Engineer: The target is a bacterial protein-L-isoaspartate O-methyltransferase.

Target sequence: MSRLVNNLIRNGYLTSDPVIDAFSNDDLASQAEADIPLPIGYGQTISQPLTVAFMLELLDPRRGQNILDVGSGSGWTTGLLAHIVGDNGSVVAMEKIVELCEFGKKNVAKFNFLKKGIVEFHCESANDGFAKKAPYDRILVSASVKEIPLAFKQQLSIGGKMVIPVENKIWYVEKESAENFKIEKFPGFAFVPFVTNSSKY

Starting minibinder: SELERKIKFAEFPLLLVQNHYENESSMVREVYESFIEKYEYIMENFGGEMSPGQREYVLRMKRRADELYEAWLPQEAPRRARRRRQ

A model of the two together, with the target as the first chain:
Amino acid sequence: MSRLVNNLIRNGYLTSDPVIDAFSNDDLASQAEADIPLPIGYGQTISQPLTVAFMLELLDPRRGQNILDVGSGSGWTTGLLAHIVGDNGSVVAMEKIVELCEFGKKNVAKFNFLKKGIVEFHCESANDGFAKKAPYDRILVSASVKEIPLAFKQQLSIGGKMVIPVENKIWYVEKESAENFKIEKFPGFAFVPFVTNSSKY
Amino acid sequence: SELERKIKFAEFPLLLVQNHYENESSMVREVYESFIEKYEYIMENFGGEMSPGQREYVLRMKRRADELYEAWLPQEAPRRARRRRQ
Repeated sequence: MSRLVNNLIRNGYLTSDPVIDAFSNDDLASQAEADIPLPIGYGQTISQPLTVAFMLELLDPRRGQNILDVGSGSGWTTGLLAHIVGDNGSVVAMEKIVELCEFGKKNVAKFNFLKKGIVEFHCESANDGFAKKAPYDRILVSASVKEIPLAFKQQLSIGGKMVIPVENKIWYVEKESAENFKIEKFPGFAFVPFVTNSSKY
Repeated sequence: SELERKIKFAEFPLLLVQNHYENESSMVREVYESFIEKYEYIMENFGGEMSPGQREYVLRMKRRADELYEAWLPQEAPRRARRRRQ
């Protein structure tokens, strides 16, 4: 187990077995060390592994789940999620910036997740979610929004969980019914704004 | 359990901010105030079902949060937050 993972466990950042197992994969961990731009860290000193650990522990992904990964970036969160959900789960990764999306595809391809059909990448805006594979058990968003897109709420399964930065806070969102959501908010983070197809606001 | 989850995620942002203590931003204040709200919720809704060990852990967590915030205060603002708690 790497020094990074041991420190994350010792300090209480990693506590769940699926997330610990994913972080302990040495090949996936090397992706974090590649100095990937932090979506949260404009002028900040919080490391990307700490933020990702927090978000994944909050999201609580499980084996066999269908997950939407928005703003997938380098593909690190996509790889972690694919490892967790395993052969019988799926991860839809969406990244609007084409160069970053292609970089993420290459990184994830190293682990056979694309060949096995666990992961599919879409280099396009996620403003309307990805309805073809909805509903999702989990939605992870790695860029901030001003408000939660309606499509994400609609495409989240009942009992599903979403972790999404809204302005300067990470929101945990759980869908209790079609019309009822449980929300918890966690300050202390700054994320790159979520870019839509529209130039509104 | 729900209590264990509530304790874990009340504490986590404090652990993150410890790495940013030297930034002296309103982020420290906002994280502390959010923690206090969550701490009060835990004590009000789960106080009767806490084990002695859980209660001691939560009280230590509160003390660490207070210490972090107090170390930040001399550089940002006079003690307005403390006065309002009187």

Analyst: All structures and binding effects discussed here are predicted, and none is measured.

Engineer: The first round changes binder Arg5 to Phe and Leu15 to Ile, both in helix 1. Arg5 rests on target Tyr172 and forms a salt bridge with Glu184, while Leu15 lies against target Tyr13 and makes a backbone hydrogen bond to it. What happens?

Analyst: The variant scores about level with the start, which remains the template. Phe5 contacts target Leu58, Tyr172, Glu184 and Phe186, and Ile15 still touches target Tyr13 without the hydrogen bond. Added packing may offset the lost polar contacts.

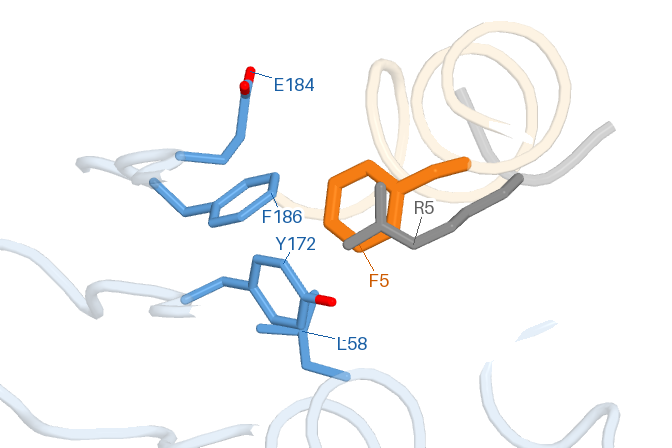
Arg5 to Phe, with the old side chain gray, the new one orange, and target Leu58, Tyr172, Glu184 and Phe186 blue. Only one of the repeated predictions is pictured each time, with dashes for its possible hydrogen bonds; some don't hold up in repeat predictions, and the text doesn't count them.

Engineer: What about Lys8 to Leu with His20 to Ile? Lys8 hydrogen-bonds to target Thr15 and pairs with Glu57, and His20 sits against target Ile46.

Analyst: That design is expected to be a far weaker binder. It has no reliable pose, so contacts cannot show which edit is responsible.

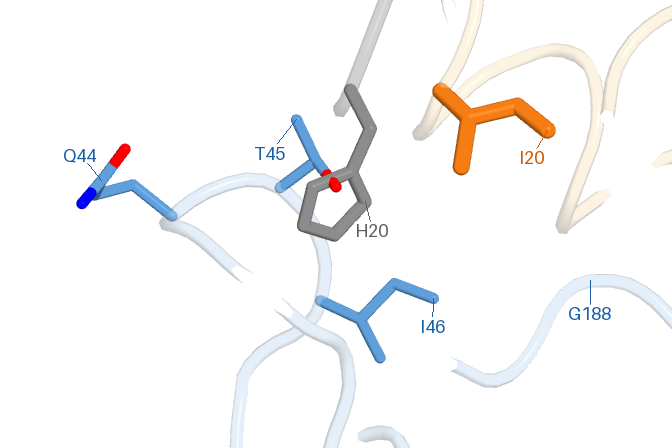
His20 to Ile, near target Gln44, Thr45, Ile46 and Gly188.

Engineer: Next come Arg5 to Ile and Lys8 to Asn, replacing the salt-bridge partners of target Glu184 and Glu57.

Analyst: This scores far below the template, again without a dependable placement. Removing positive charges that face target glutamates may matter, but neither edit is tested alone.

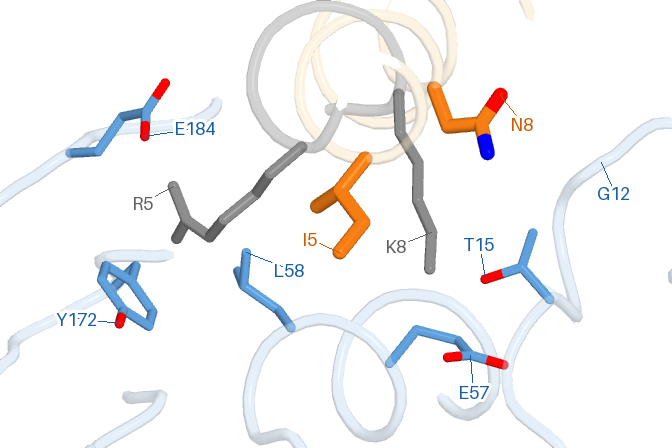
Lys8 to Asn and Arg5 to Ile, with target Thr15, Glu57, Tyr172 and Glu184.

Engineer: And Phe12 to Asp with His20 to Ala? Phe12 lies against target Tyr13 and Phe54, and His20 against target Ile46.

Analyst: The pair is far inferior by the score. The binder shifts, Asp12 sits against target Phe54 and Phe186, and Ala20 has no lasting contact. Burying a carboxylate among aromatic rings is probably costly, and losing the histidine may add to that.

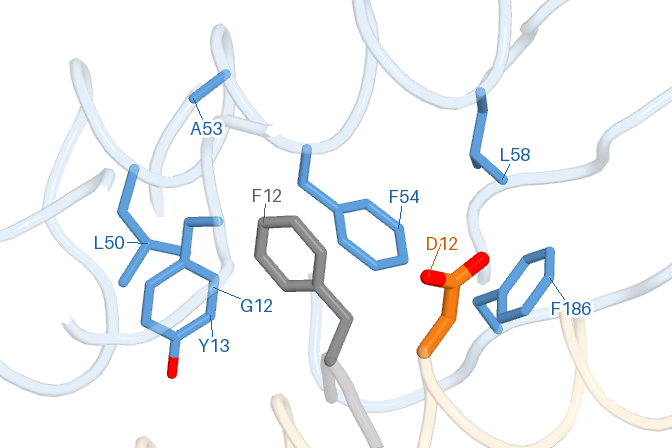
Phe12 to Asp, among target Tyr13, Phe54, Leu58 and Phe186.

Engineer: This round takes Phe9 to Ile and, in helix 2, Lys38 to Trp. Phe9 contacts target Phe54, Glu57, Leu58 and Phe186. Lys38 touches target Phe186 and hydrogen-bonds to the Lys185 backbone.

Analyst: A much weaker binder is expected, and no trustworthy pose emerges. Isoleucine may fill the ring's space poorly, or tryptophan may be too bulky, but there are no contacts to judge by.

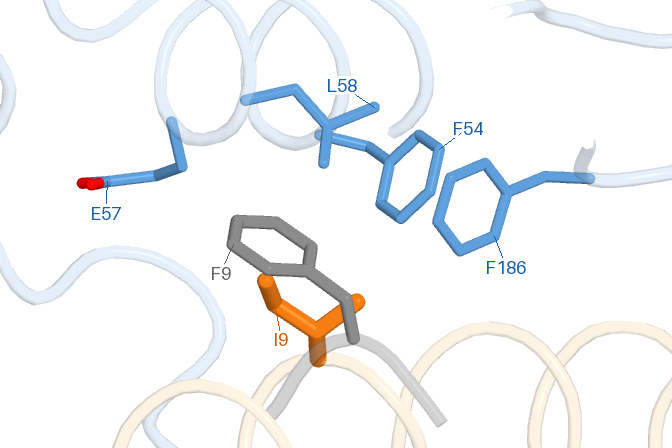
Phe9 to Ile, beside target Phe54, Glu57, Leu58 and Phe186.

Engineer: How does His20 to Ala fare with Lys38 to Pro? The old residues meet target Ile46 and the Lys185–Phe186 stretch, respectively.

Analyst: It scores below the template. The pose moves, and neither new residue keeps hold of the target. Those lost contacts could explain it, and proline may also distort helix 2.

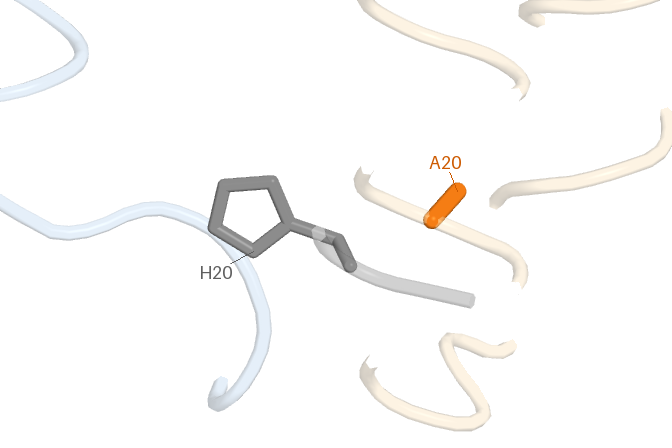
His20 to Ala, with the old binder laid onto the new pose and no target residue close enough to draw.

Engineer: Now a single edit in helix 1, Glu11 to Arg. Glu11 has no consistent contact with the target.

Analyst: This is expected to be a far stronger binder, and it becomes the template. Arg11 hydrogen-bonds to the backbone of target Gly12. The binder also resettles: Phe9 gains target Tyr172 and Glu184, while Arg5 loses them. Arginine can donate a hydrogen bond to a backbone carbonyl, which glutamate cannot, so that bond and the new pose plausibly account for the gain.

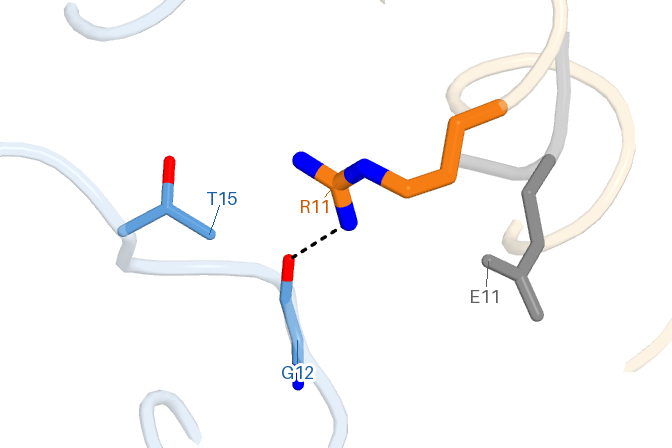
Glu11 to Arg, next to target Gly12 and Thr15.

Engineer: On that template, what do Arg5 to Gln and Glu40 to Asn do? Arg5 now just sits near the like charge of target Lys182, and Glu40, in helix 2, has no stable target partner.

Analyst: The result is superior by the score, and both edits carry forward. Gln5 hydrogen-bonds to target Tyr172, Glu174 and Lys182, although binder Glu2 loses its salt bridge to that lysine. Asn40 stays off the interface. Trading repulsion for hydrogen bonds is a likely reason, though the two edits are not separated.

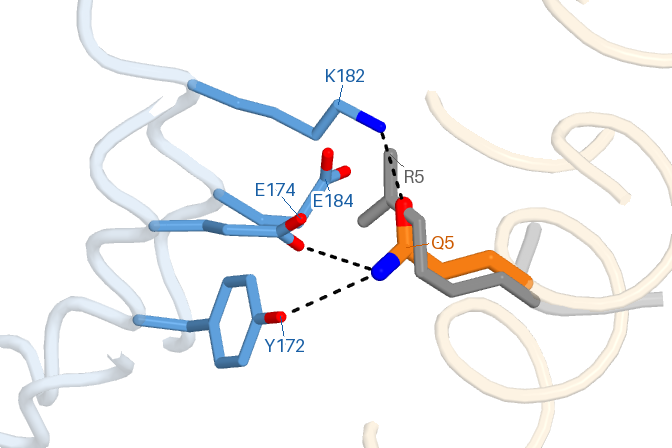
Arg5 to Gln, with target Tyr172, Glu174, Lys182 and Glu184.

Engineer: Then Arg11 to Leu and Leu16 to Met. Arg11 has its bond to target Gly12, and Leu16 nestles against target Phe54 and Phe189.

Analyst: That variant is expected to be a weaker binder. Leu11 makes no persistent contact, and Met16 touches target Tyr13, Leu50 and Phe189. Leucine's side chain cannot hydrogen-bond, which may explain the drop, though the methionine could contribute.

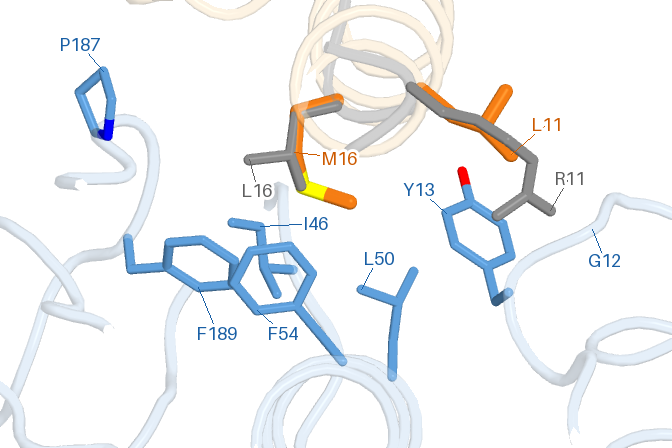
Leu16 to Met and Arg11 to Leu, with target Gly12, Tyr13, Leu50, Phe54 and Phe189.

Engineer: What of Lys6 to Thr and Glu30 to Met? Lys6 forms a salt bridge with target Glu184, and Glu30 leans on target Pro187 from helix 2.

Analyst: Together they score below the template. Thr6 loses touch with the target, while Met30 keeps the proline contact. The missing salt bridge is a plausible cause, but it is not isolated.

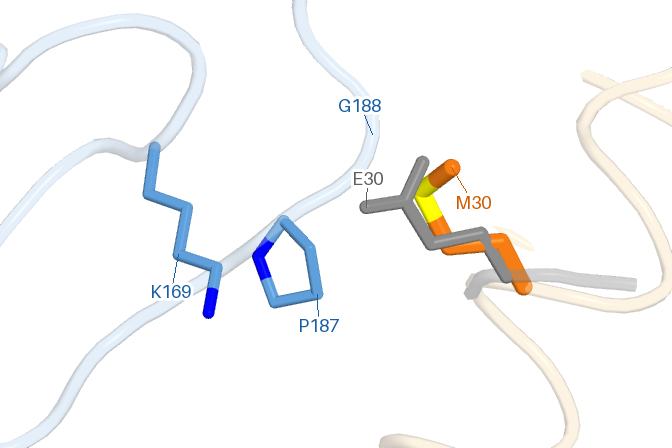
Glu30 to Met, near target Lys169, Pro187 and Gly188.

Engineer: Next are Lys8 to Asn and Asn23 to Gln. In this template Lys8 only grazes target Glu57, and Asn23 rests on target Thr45.

Analyst: The score is essentially unchanged, so the template stays. Asn8 has no regular partner, and Gln23 preserves the contact with target Thr45. Lys8 to Asn was part of a large loss earlier, but with a different companion edit and a pose in which the lysine made a salt bridge. Here it appears dispensable.

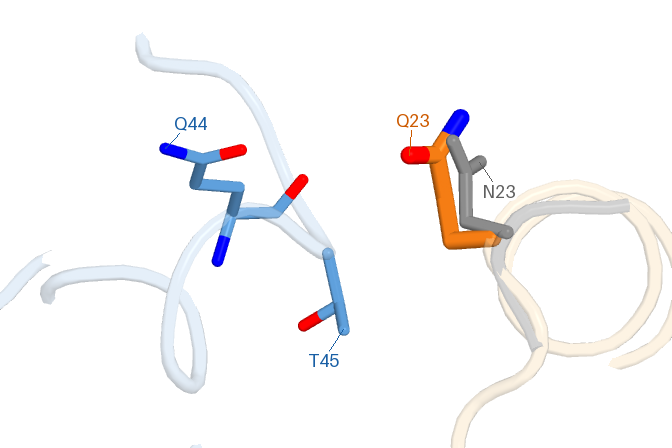
Asn23 to Gln, beside target Gln44 and Thr45.

Engineer: And Phe9 to Arg with His20 to Ala? Phe9 lies among target Leu58, Tyr172, Glu184 and Phe186. His20 touches target Ile46 and now hydrogen-bonds to the Gly188 backbone.

Analyst: By the score, this is far inferior. Arg9 forms a salt bridge with target Glu184 but loses Phe186. Ala20 disengages, and binder Gln5 loses its hydrogen bonds. A new charge pair apparently cannot make up for the combined losses.

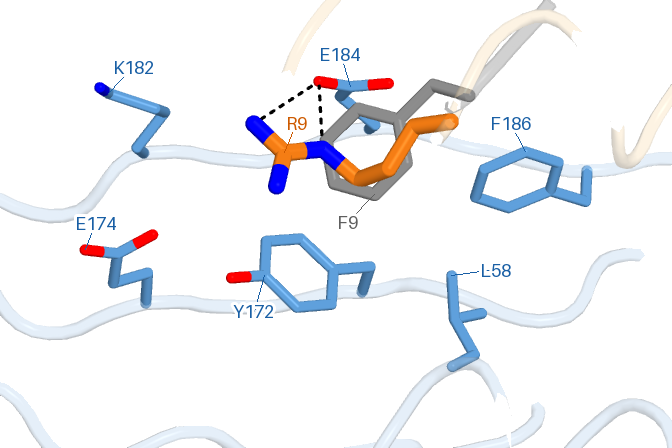
Phe9 to Arg, among target Leu58, Tyr172, Glu184 and Phe186.

Engineer: How about Lys8 to Met and Phe12 to Ile? Lys8 brushes target Glu57, and Phe12 contacts target Phe54, Glu57, Leu58 and Phe186.

Analyst: They score on a par with the template and are not kept. Met8 finds no firm contact, while Ile12 still reaches target Phe54, Leu58 and Phe186. This suggests that a nonpolar side chain can serve there without a ring.

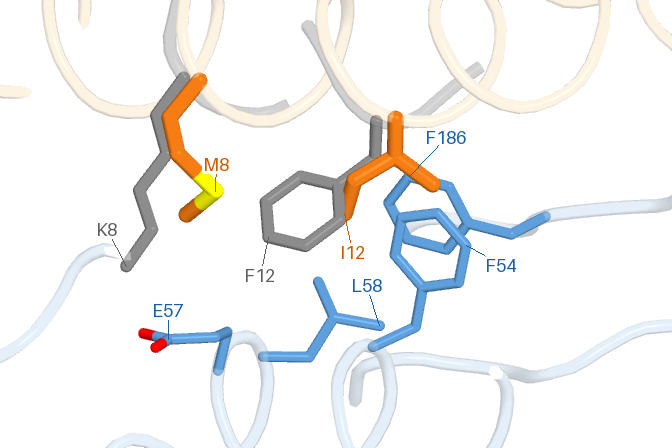
Phe12 to Ile and Lys8 to Met, with target Phe54, Glu57, Leu58 and Phe186.

Engineer: This round pairs Phe12 to Ala with His20 to Tyr. Phe12 covers that same patch, and His20 spans target Ile46 and Gly188.

Analyst: Predicted binding is about the same, leaving the template as it is. Ala12 touches target Phe54 and Phe186. Tyr20 lies against target Thr45 and Ile46 and retains the bond to the Gly188 backbone. Tyrosine seems able to stand in as a hydrogen-bonding ring, although a gain there could mask a loss from the alanine.

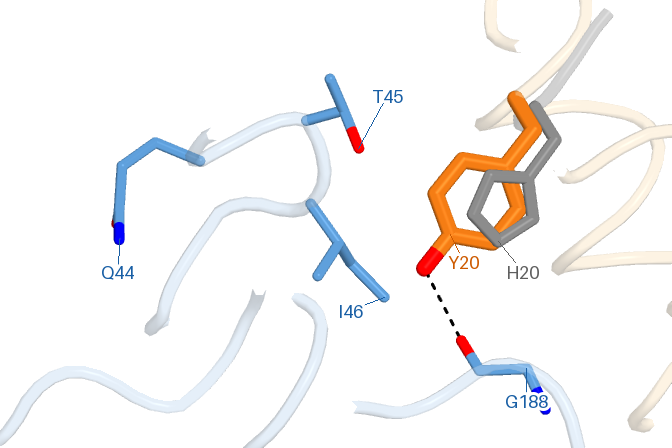
His20 to Tyr, near target Gln44, Thr45, Ile46 and Gly188.

Engineer: What follows from Pro13 to Ala and Gln18 to Arg, both in helix 1? Pro13 sits against target Phe186, and Gln18 just reaches target Asn11.

Analyst: The design scores above the template and takes its place. Arg18 lies along target Asn11 and hydrogen-bonds to its backbone. Ala13 only skims target Phe186, which binder Leu16 now contacts. The new bond may help, as may removing a proline from within a helix, and either could carry the gain.

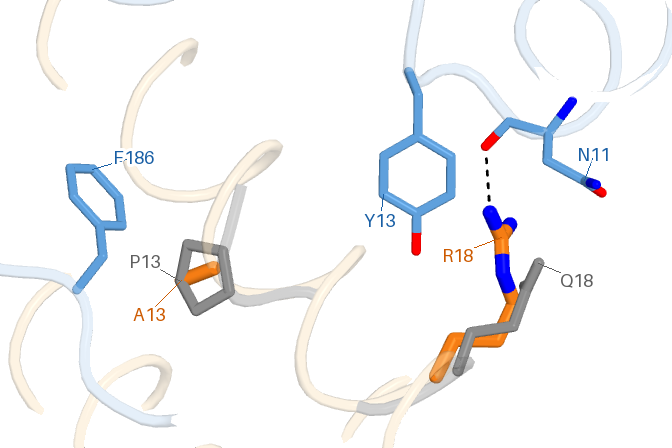
Gln18 to Arg and Pro13 to Ala, with target Asn11, Tyr13 and Phe186.

Engineer: And Arg18 to Lys with His20 to Leu? Arg18 has that bond to target Asn11, while His20 touches target Ile46 and bonds to the Gly188 backbone.

Analyst: The expectation is a weaker binder. Lys18 makes only glancing contact with target Asn11, as does Leu20 with target Gly188. Both backbone hydrogen bonds are gone, probably because lysine lacks arginine's reach and leucine's side chain has no donor.

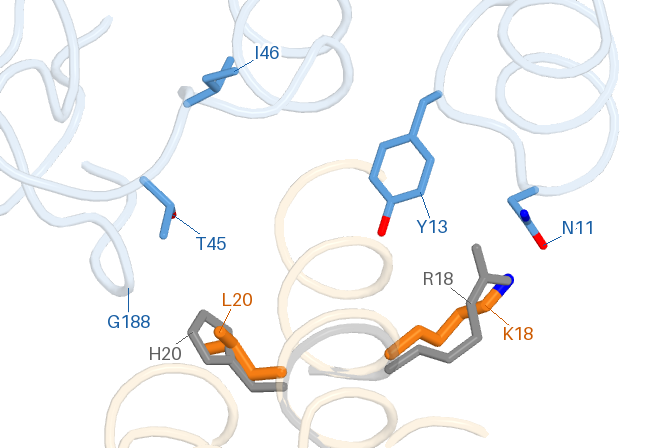
His20 to Leu and Arg18 to Lys, with target Asn11, Tyr13, Thr45, Ile46 and Gly188.

Engineer: Which design comes out best overall?

Analyst: The one carrying Arg5 to Gln, Glu11 to Arg, Pro13 to Ala, Gln18 to Arg and Glu40 to Asn. It scores far above the start, and its interface is predicted with confidence.

Final sequence: SELEQKIKFARFALLLVRNHYENESSMVREVYESFIEKYNYIMENFGGEMSPGQREYVLRMKRRADELYEAWLPQEAPRRARRRRQ

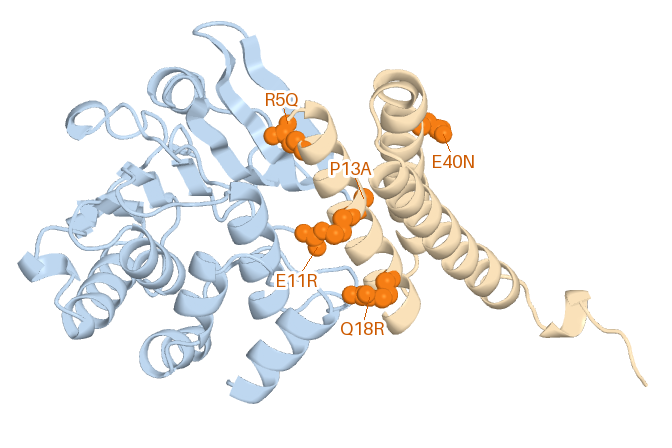
The whole final complex, with the target pale blue, the binder pale orange, and side chains that differ from the start as orange spheres.

Engineer: So what does this target want from a binder?

Analyst: The predictions favor a nonpolar face on helix 1, with binder Phe9, Phe12 and Leu16 covering the patch around target Phe54, Leu58 and Phe186. Phenylalanine looks safest at position 9, whereas position 12 tolerates smaller nonpolar residues in the pairs tried.

Around that core, they favor hydrogen-bond donors that reach the backbone of the target's loops: Arg11 to target Gly12, Arg18 to target Asn11, and histidine or tyrosine at position 20 to target Gly188. Only Arg11 is supported by an edit made alone. Along the target's strands, they favor a neutral, polar Gln5 near target Lys182, with binder Lys6 and Lys38 pairing with target Glu184.

They disfavor charge at binder positions 9 and 12, proline within the helices, and aliphatic side chains at positions 11 and 20, though each of those cautions rests on paired edits.